# A nanobody against a YceI-like protein

A tryptophan set in a strand, among methionines and other nonpolar residues, marked the binding site on the target, a lipid/polyisoprenoid-binding YceI-like domain-containing protein from Pseudomonadota. The binder was a 121-residue nanobody. All structures and effects on binding were predicted by a model, not measured.

Target sequence: MAGFSGKWDMVTKSPMGAQSSTLDLQESGGSITGSTTSPMVGTLTLENGKASGRSATWTVKMTVPMPLTLDAQVTLDSDDTFAGTVKAGAFGSWPVTGKRAS

Starting nanobody: QVQLQESGGGLVQPGGSLRLSCAASGRTISDFAMSWFRQAPGKEREFVAVAGRSGSETFYADSVQGRFTVSRDDAKNTVYLQMNSLKPEDTAVYYCAIMLIIAAGVAFDYWGQGTQVTVSS

Residues were numbered sequentially along each chain, without an antibody numbering scheme.

## CDR3 and its neighbouring loops

With G105T and V106P, the nanobody was predicted to bind more loosely than the starting design. In CDR3, Gly105 had grazed target Met62 and Leu70, and Val106 had rested against that methionine. The variant could not be placed reliably. Both mutations restrict the backbone, which may have distorted the loop.

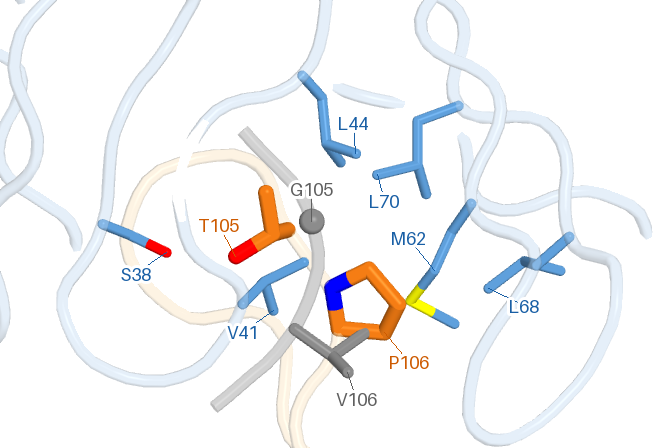
G105T and V106P near target Met62 and Leu70, with old side chains gray, new ones orange and target residues blue. The close-ups each come from a single predicted structure, whose polar contacts are dashed; the discussion ignores those that don't recur across predictions.

Carrying I101T and Y110E, the binder formed a far weaker predicted interaction than the start. Its Ile101 had nestled among target Val86, Ala88 and Trp94, while its Tyr110 had lain against target Met16 and hydrogen-bonded to that residue's backbone. No dependable pose emerged, perhaps because polar groups suited these nonpolar surfaces poorly.

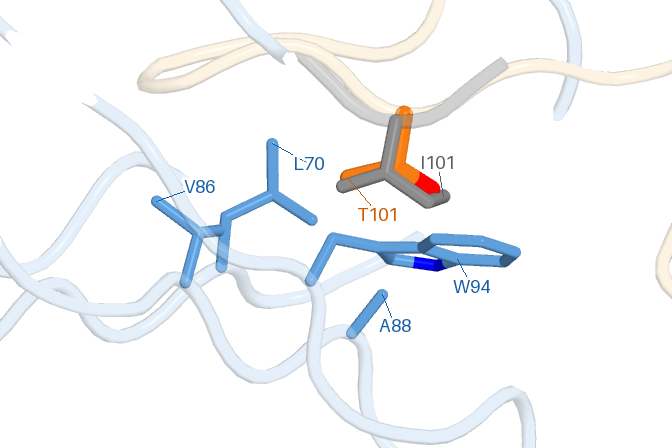
I101T beside target Val86, Ala88 and Trp94.

V106G with F108L left the starting design the better predicted binder. These CDR3 positions had touched target Met62 and Pro65, respectively. Shrinking both probably cost hydrophobic packing, although the new pose was too uncertain to tell.

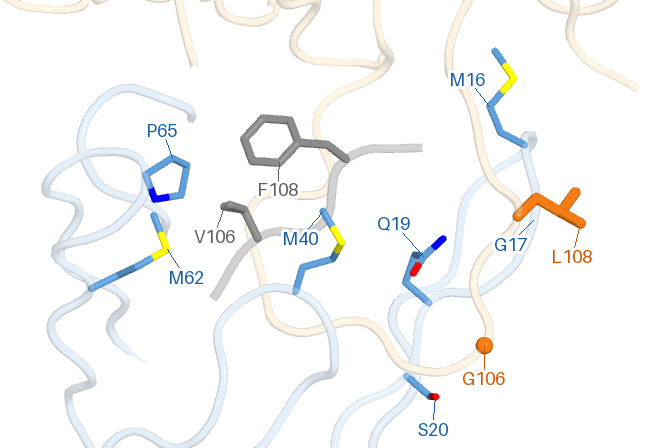
V106G and F108L overlaid on the earlier pose, near target Met62 and Pro65.

F32W together with I101N made modelled binding far looser. Phe32 in CDR1 had covered target Pro15 and Met16, and the variant found no convincing placement. This pair alone could not separate the larger ring from the polar amide at binder position 101.

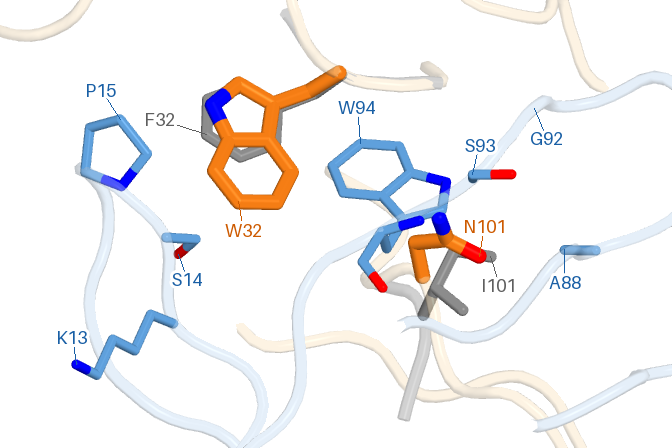
F32W and I101N overlaid on the earlier pose, near target Pro15 and Trp94.

With R53A and I102P, the computed interaction was weaker than that of the start. Arg53 in CDR2 had hydrogen-bonded to the backbone of target Phe91, and binder Ile102 had met target Thr12 and Gln19. Without a reliable pose, either removing the arginine or kinking CDR3 could explain the decline.

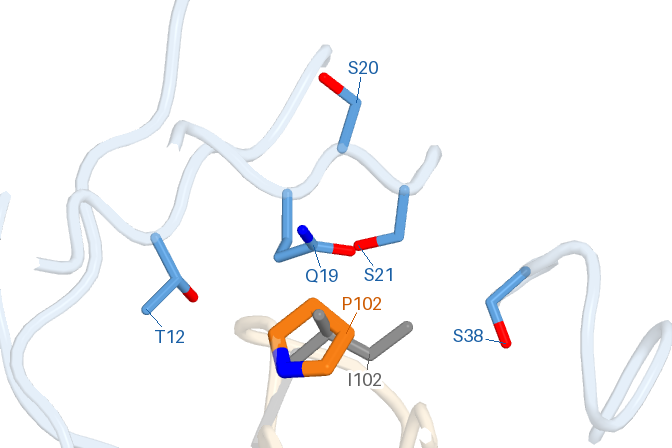
I102P near target Thr12 and Gln19.

After I101N alone, the starting design remained by far the better predicted binder. This mutation was enough to leave the pose unresolved. The patch formed by target Val86, Ala88 and Trp94 probably needed a hydrocarbon side chain, since an amide buried there would shed water with little compensation.

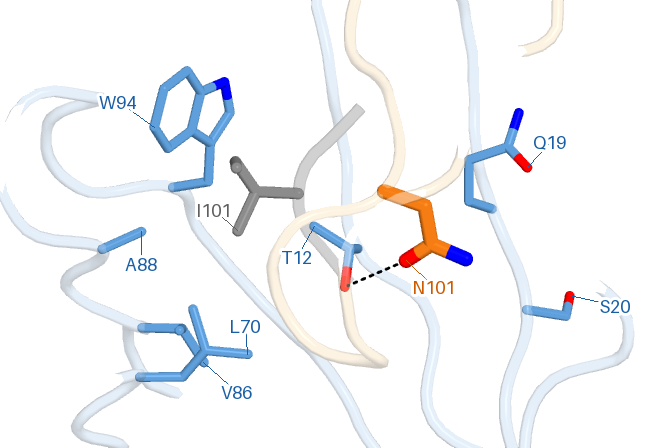
I101N beside target Leu70, Val86, Ala88 and Trp94.

## CDR2 opposite target Met66 and Phe91

V50F and F59Y gave looser predicted binding than the start. Binder Val50 had contacted target Met66 and Phe91, and binder Phe59 had leaned on target Met66 and Pro67. Both mutations added bulk, and no trustworthy arrangement resulted.

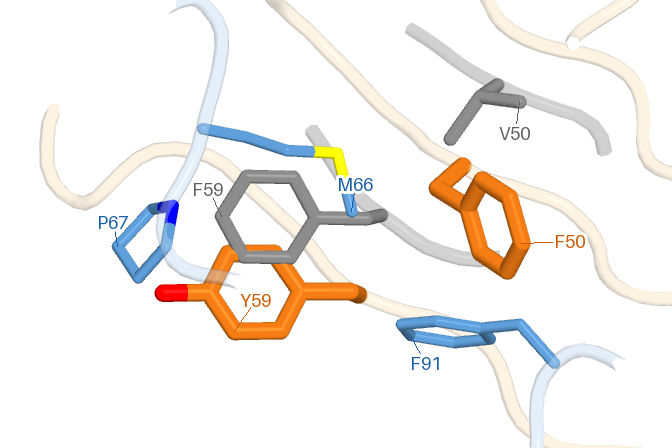
V50F and F59Y near target Met66, Pro67 and Phe91.

Carrying only V50F, the binder also formed a weaker modelled interaction, again without a settled pose. The space beside target Met66 and Phe91 seemed to accommodate a compact valine better than an aromatic ring.

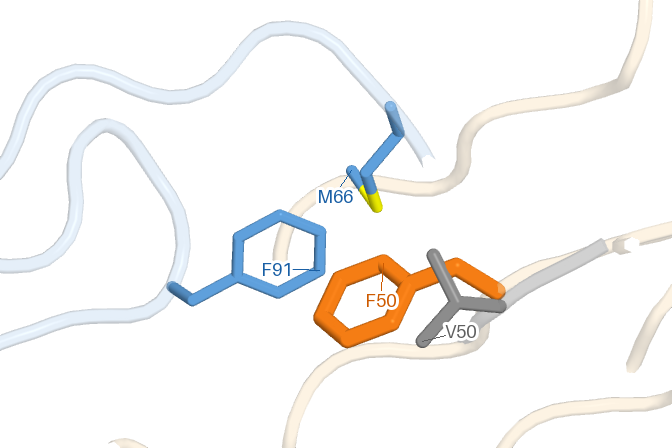
V50F overlaid on the earlier pose, beside target Met66 and Phe91.

D31W with G52Y left the start ahead in predicted binding. Asp31 in CDR1 had only brushed target Trp94, as Gly52 in CDR2 had target Phe91. The variant could not be positioned with confidence, suggesting that light contact did not mean room for two large rings.

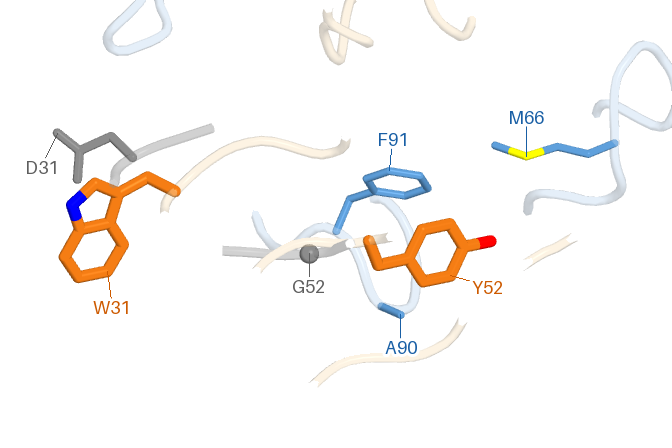
D31W and G52Y, with target Met66, Ala90 and Phe91.

## The flanks of CDR3

With L100V and Y110F, the nanobody was predicted to bind much like the start, which was retained. Its Val100 still met target Gln19, and its Ile102 gained contact with target Val41. Binder Phe110 stayed against target Met16 without the hydrogen bond, so the tyrosine hydroxyl appeared dispensable.

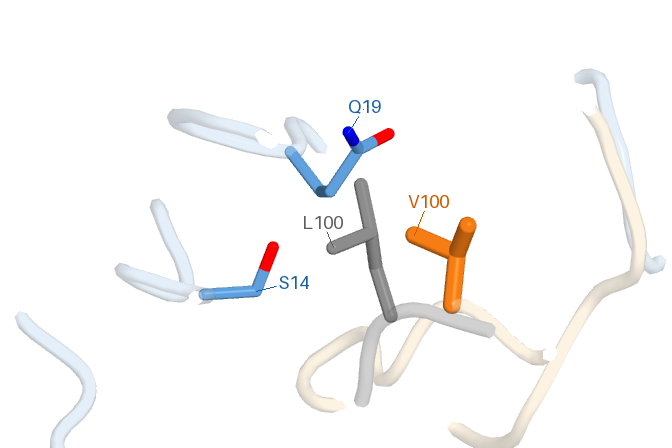
L100V near target Ser14 and Gln19.

Carrying F59L and F108W, the binder roughly matched the start in computed strength, and neither mutation was kept. Its Leu59 held target Met66 but lost Pro67, while its larger Trp108 reached target Met66 as well as Pro65. These changes may have offset each other. Binder Tyr110 also lost its hydrogen bond.

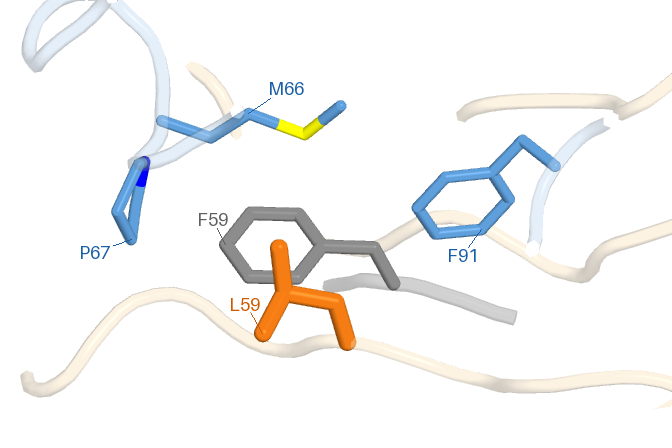
F59L beside target Met66, Pro67 and Phe91.

F108Y about equalled the starting design as a predicted binder and was set aside. The ring still lay on target Pro65, with no evident benefit from its hydroxyl. The hydrogen bond from binder Tyr110 again disappeared at little apparent cost.

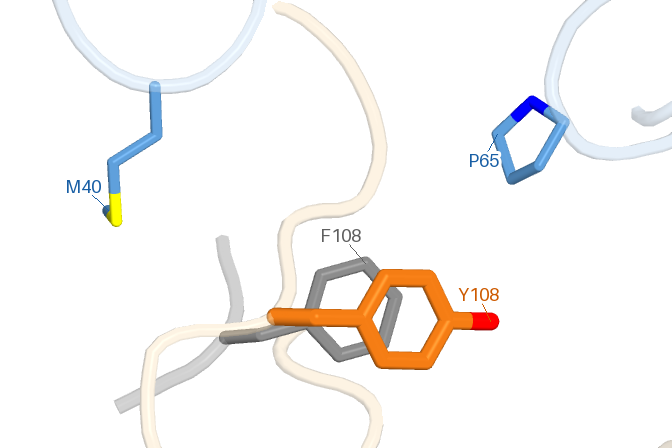
F108Y near target Met40 and Pro65.

With Y110P, the nanobody was predicted to bind more tightly, and it became the best design so far. Its Pro110 hardly reached target Met16, and binder Ile98 and Ile101 lost contact with target Met16 and Trp94, respectively. However, binder Arg53 gained hydrogen bonds to the backbone of target Gly89 and Ala90. Proline may have helped indirectly, by stiffening the base of CDR3 and adjusting how the nanobody sat.

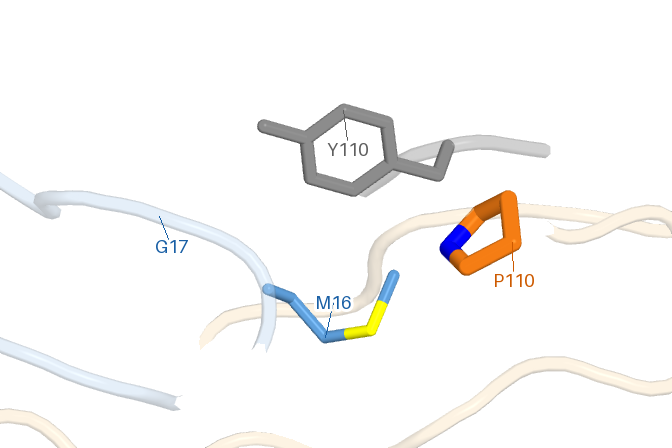
Y110P beside target Met16 and Gly17.

## Around target Pro15, Ala90 and Trp94

Carrying E57M and F108Y on top of Y110P, the binder formed a weaker predicted interaction. Met57 in CDR2 touched target Ala90 and Phe91 as glutamate had, while binder Tyr108 largely lost the phenylalanine's packing against target Met40 and Pro65. F108Y had been neutral earlier, but in another background, so neither mutation could be singled out.

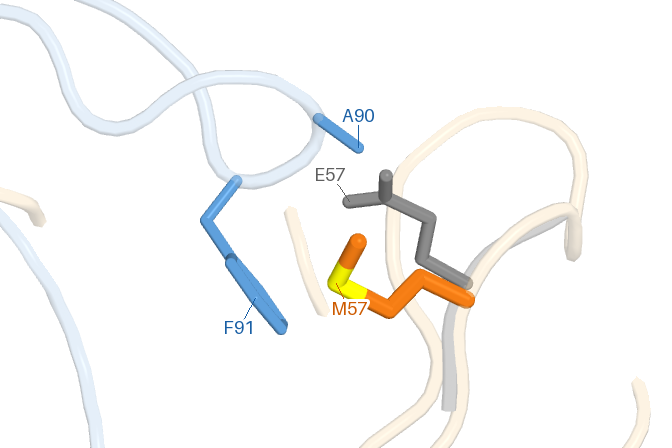
E57M beside target Ala90 and Phe91.

Once F32Y and R53K were introduced, the best design so far was outperformed by a wide predicted margin, and both were carried forward. The pose shifted. Binder Tyr32 kept target Pro15 but left Met16 and Trp94. Binder Lys53 lay against target Trp94, giving up the arginine's hydrogen bonds to target Gly89 and Ala90.

Elsewhere, binder Val2 moved from target Met16 to Pro15, and binder Ala33 from target Phe91 to Trp94. The nanobody's Phe37 gained target Met40, while its Met99 lost target Met66. Lysine can sit favorably along an indole ring, but the gain could have come from either mutation or from the overall reseating.

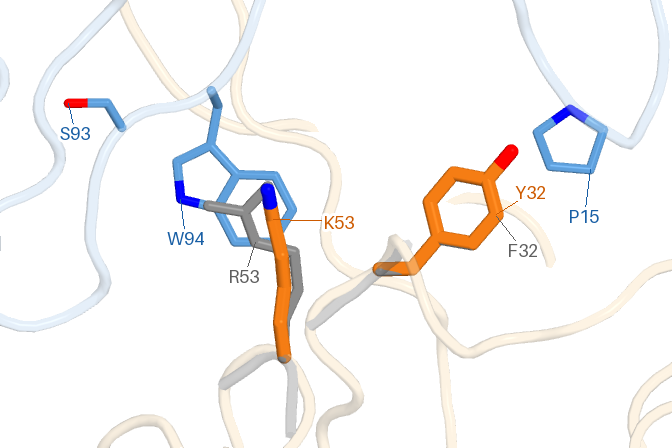
F32Y and R53K near target Pro15, Ser93 and Trp94, with the old binder overlaid on the new pose.

Y32I on this binder made predicted binding far looser. Its Ile32 contacted target Met16 instead of Pro15, and the pose shifted, bringing binder Val2, Arg27 and Ile98 onto that methionine. The recently gained contacts with target Pro15, Trp94 and Met40 vanished. An aromatic ring here apparently helped hold the more favorable orientation.

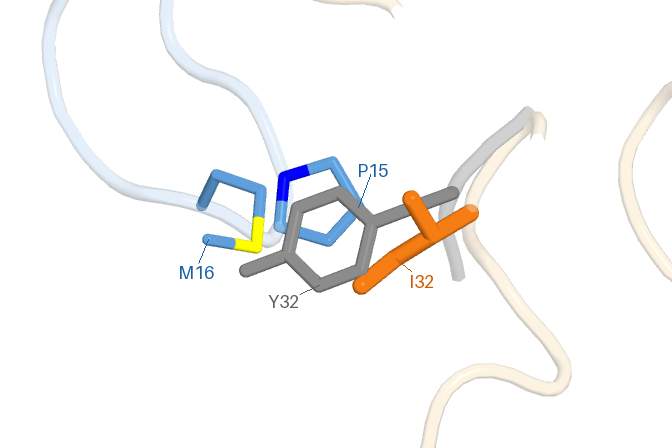
Y32I near target Pro15 and Met16, with the old binder overlaid on the new pose.

Carrying E57L, the binder formed a far weaker computed interaction than the best design so far. Its Leu57 reached target Phe91 as well as Ala90, and its Ala104 gained target Thr36. Yet binder Ala33 lost target Trp94, binder Ile102 lost target Met10, and binder Ala103 lost its backbone hydrogen bond to target Trp58. Extra nonpolar contact at CDR2 may have drawn the other loops out of position.

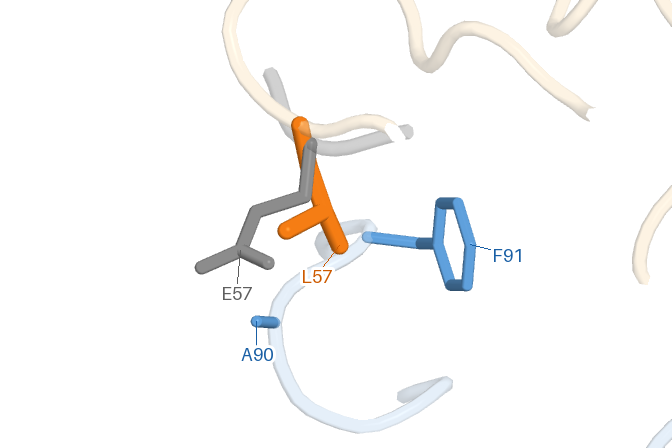
E57L beside target Ala90 and Phe91.

## The base and tip of CDR3

The reversion P110Y left the best design so far a much better predicted binder than the variant. Binder Pro110 had by then settled against target Pro15 and Met16, and restoring tyrosine gave no reliable pose. Proline's compactness or rigidity probably suited this orientation.

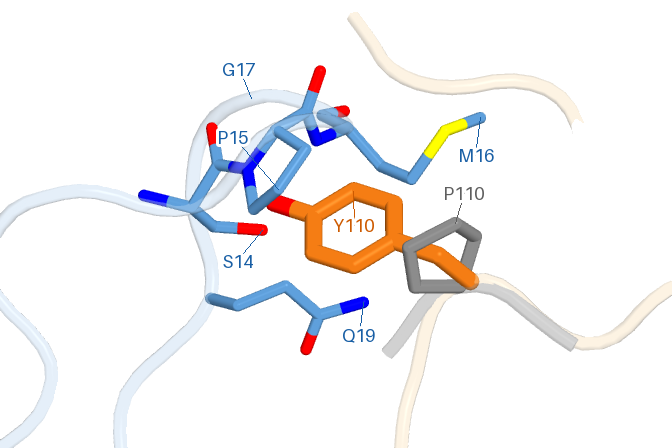
P110Y overlaid on the earlier pose, near target Pro15 and Met16.

With I102L and A107L, the nanobody was predicted to bind more tightly, and both mutations were kept. Its Leu102 preserved contact with target Met10, which its Ala104 lost. Binder Leu107 just reached target Gln19, where alanine had made no consistent contact. Farther away, the backbone of binder Asp31 gained a hydrogen bond to target Trp94, and binder Lys53 and Ser56 bonded to the backbone of target Phe91. Local contacts did not explain the gain, and neither leucine was tested alone.

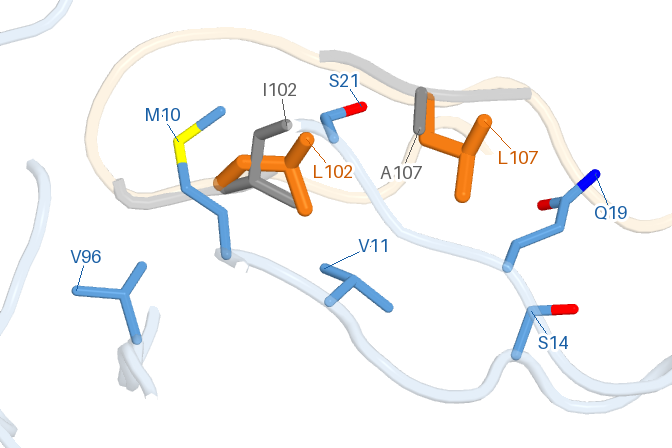
I102L and A107L near target Met10 and Gln19.

## The whole interface

The overall best design carried F32Y, R53K, I102L, A107L and Y110P. It had a confidently modelled interface and was predicted to bind far better than the start.

Final nanobody: QVQLQESGGGLVQPGGSLRLSCAASGRTISDYAMSWFRQAPGKEREFVAVAGKSGSETFYADSVQGRFTVSRDDAKNTVYLQMNSLKPEDTAVYYCAIMLILAAGVLFDPWGQGTQVTVSS

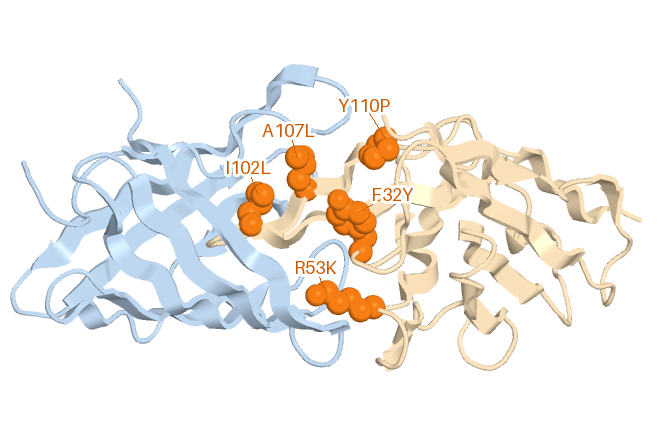
The final complex, with the target pale blue, the binder pale orange and the mutated side chains as orange spheres.

The predictions favored a nonpolar CDR3 against the target's strands. Binder Ile101 was the clearest requirement, sitting among target Leu70, Val86, Ala88 and Trp94. Beside it, binder Leu102 and Ala103 met target Met10, and binder Val106 met target Met62. Aromatic rings at binder positions 37, 47, 59 and 108 covered the surface formed by target Met40, Pro65, Met66 and Pro67.

Around that core, the predictions favored a binder with proline at 110 beside target Met16, tyrosine at 32 paired with lysine at 53, compact valine at 50, and glutamate at 57 beside target Ala90. They disfavored polar side chains at 101, a bulky ring at 50, isoleucine at 32 and leucine at 57. Paired mutations that put proline or glycine near the CDR3 tip also fared poorly. Keeping all three loops seated appeared to matter more than adding local contact.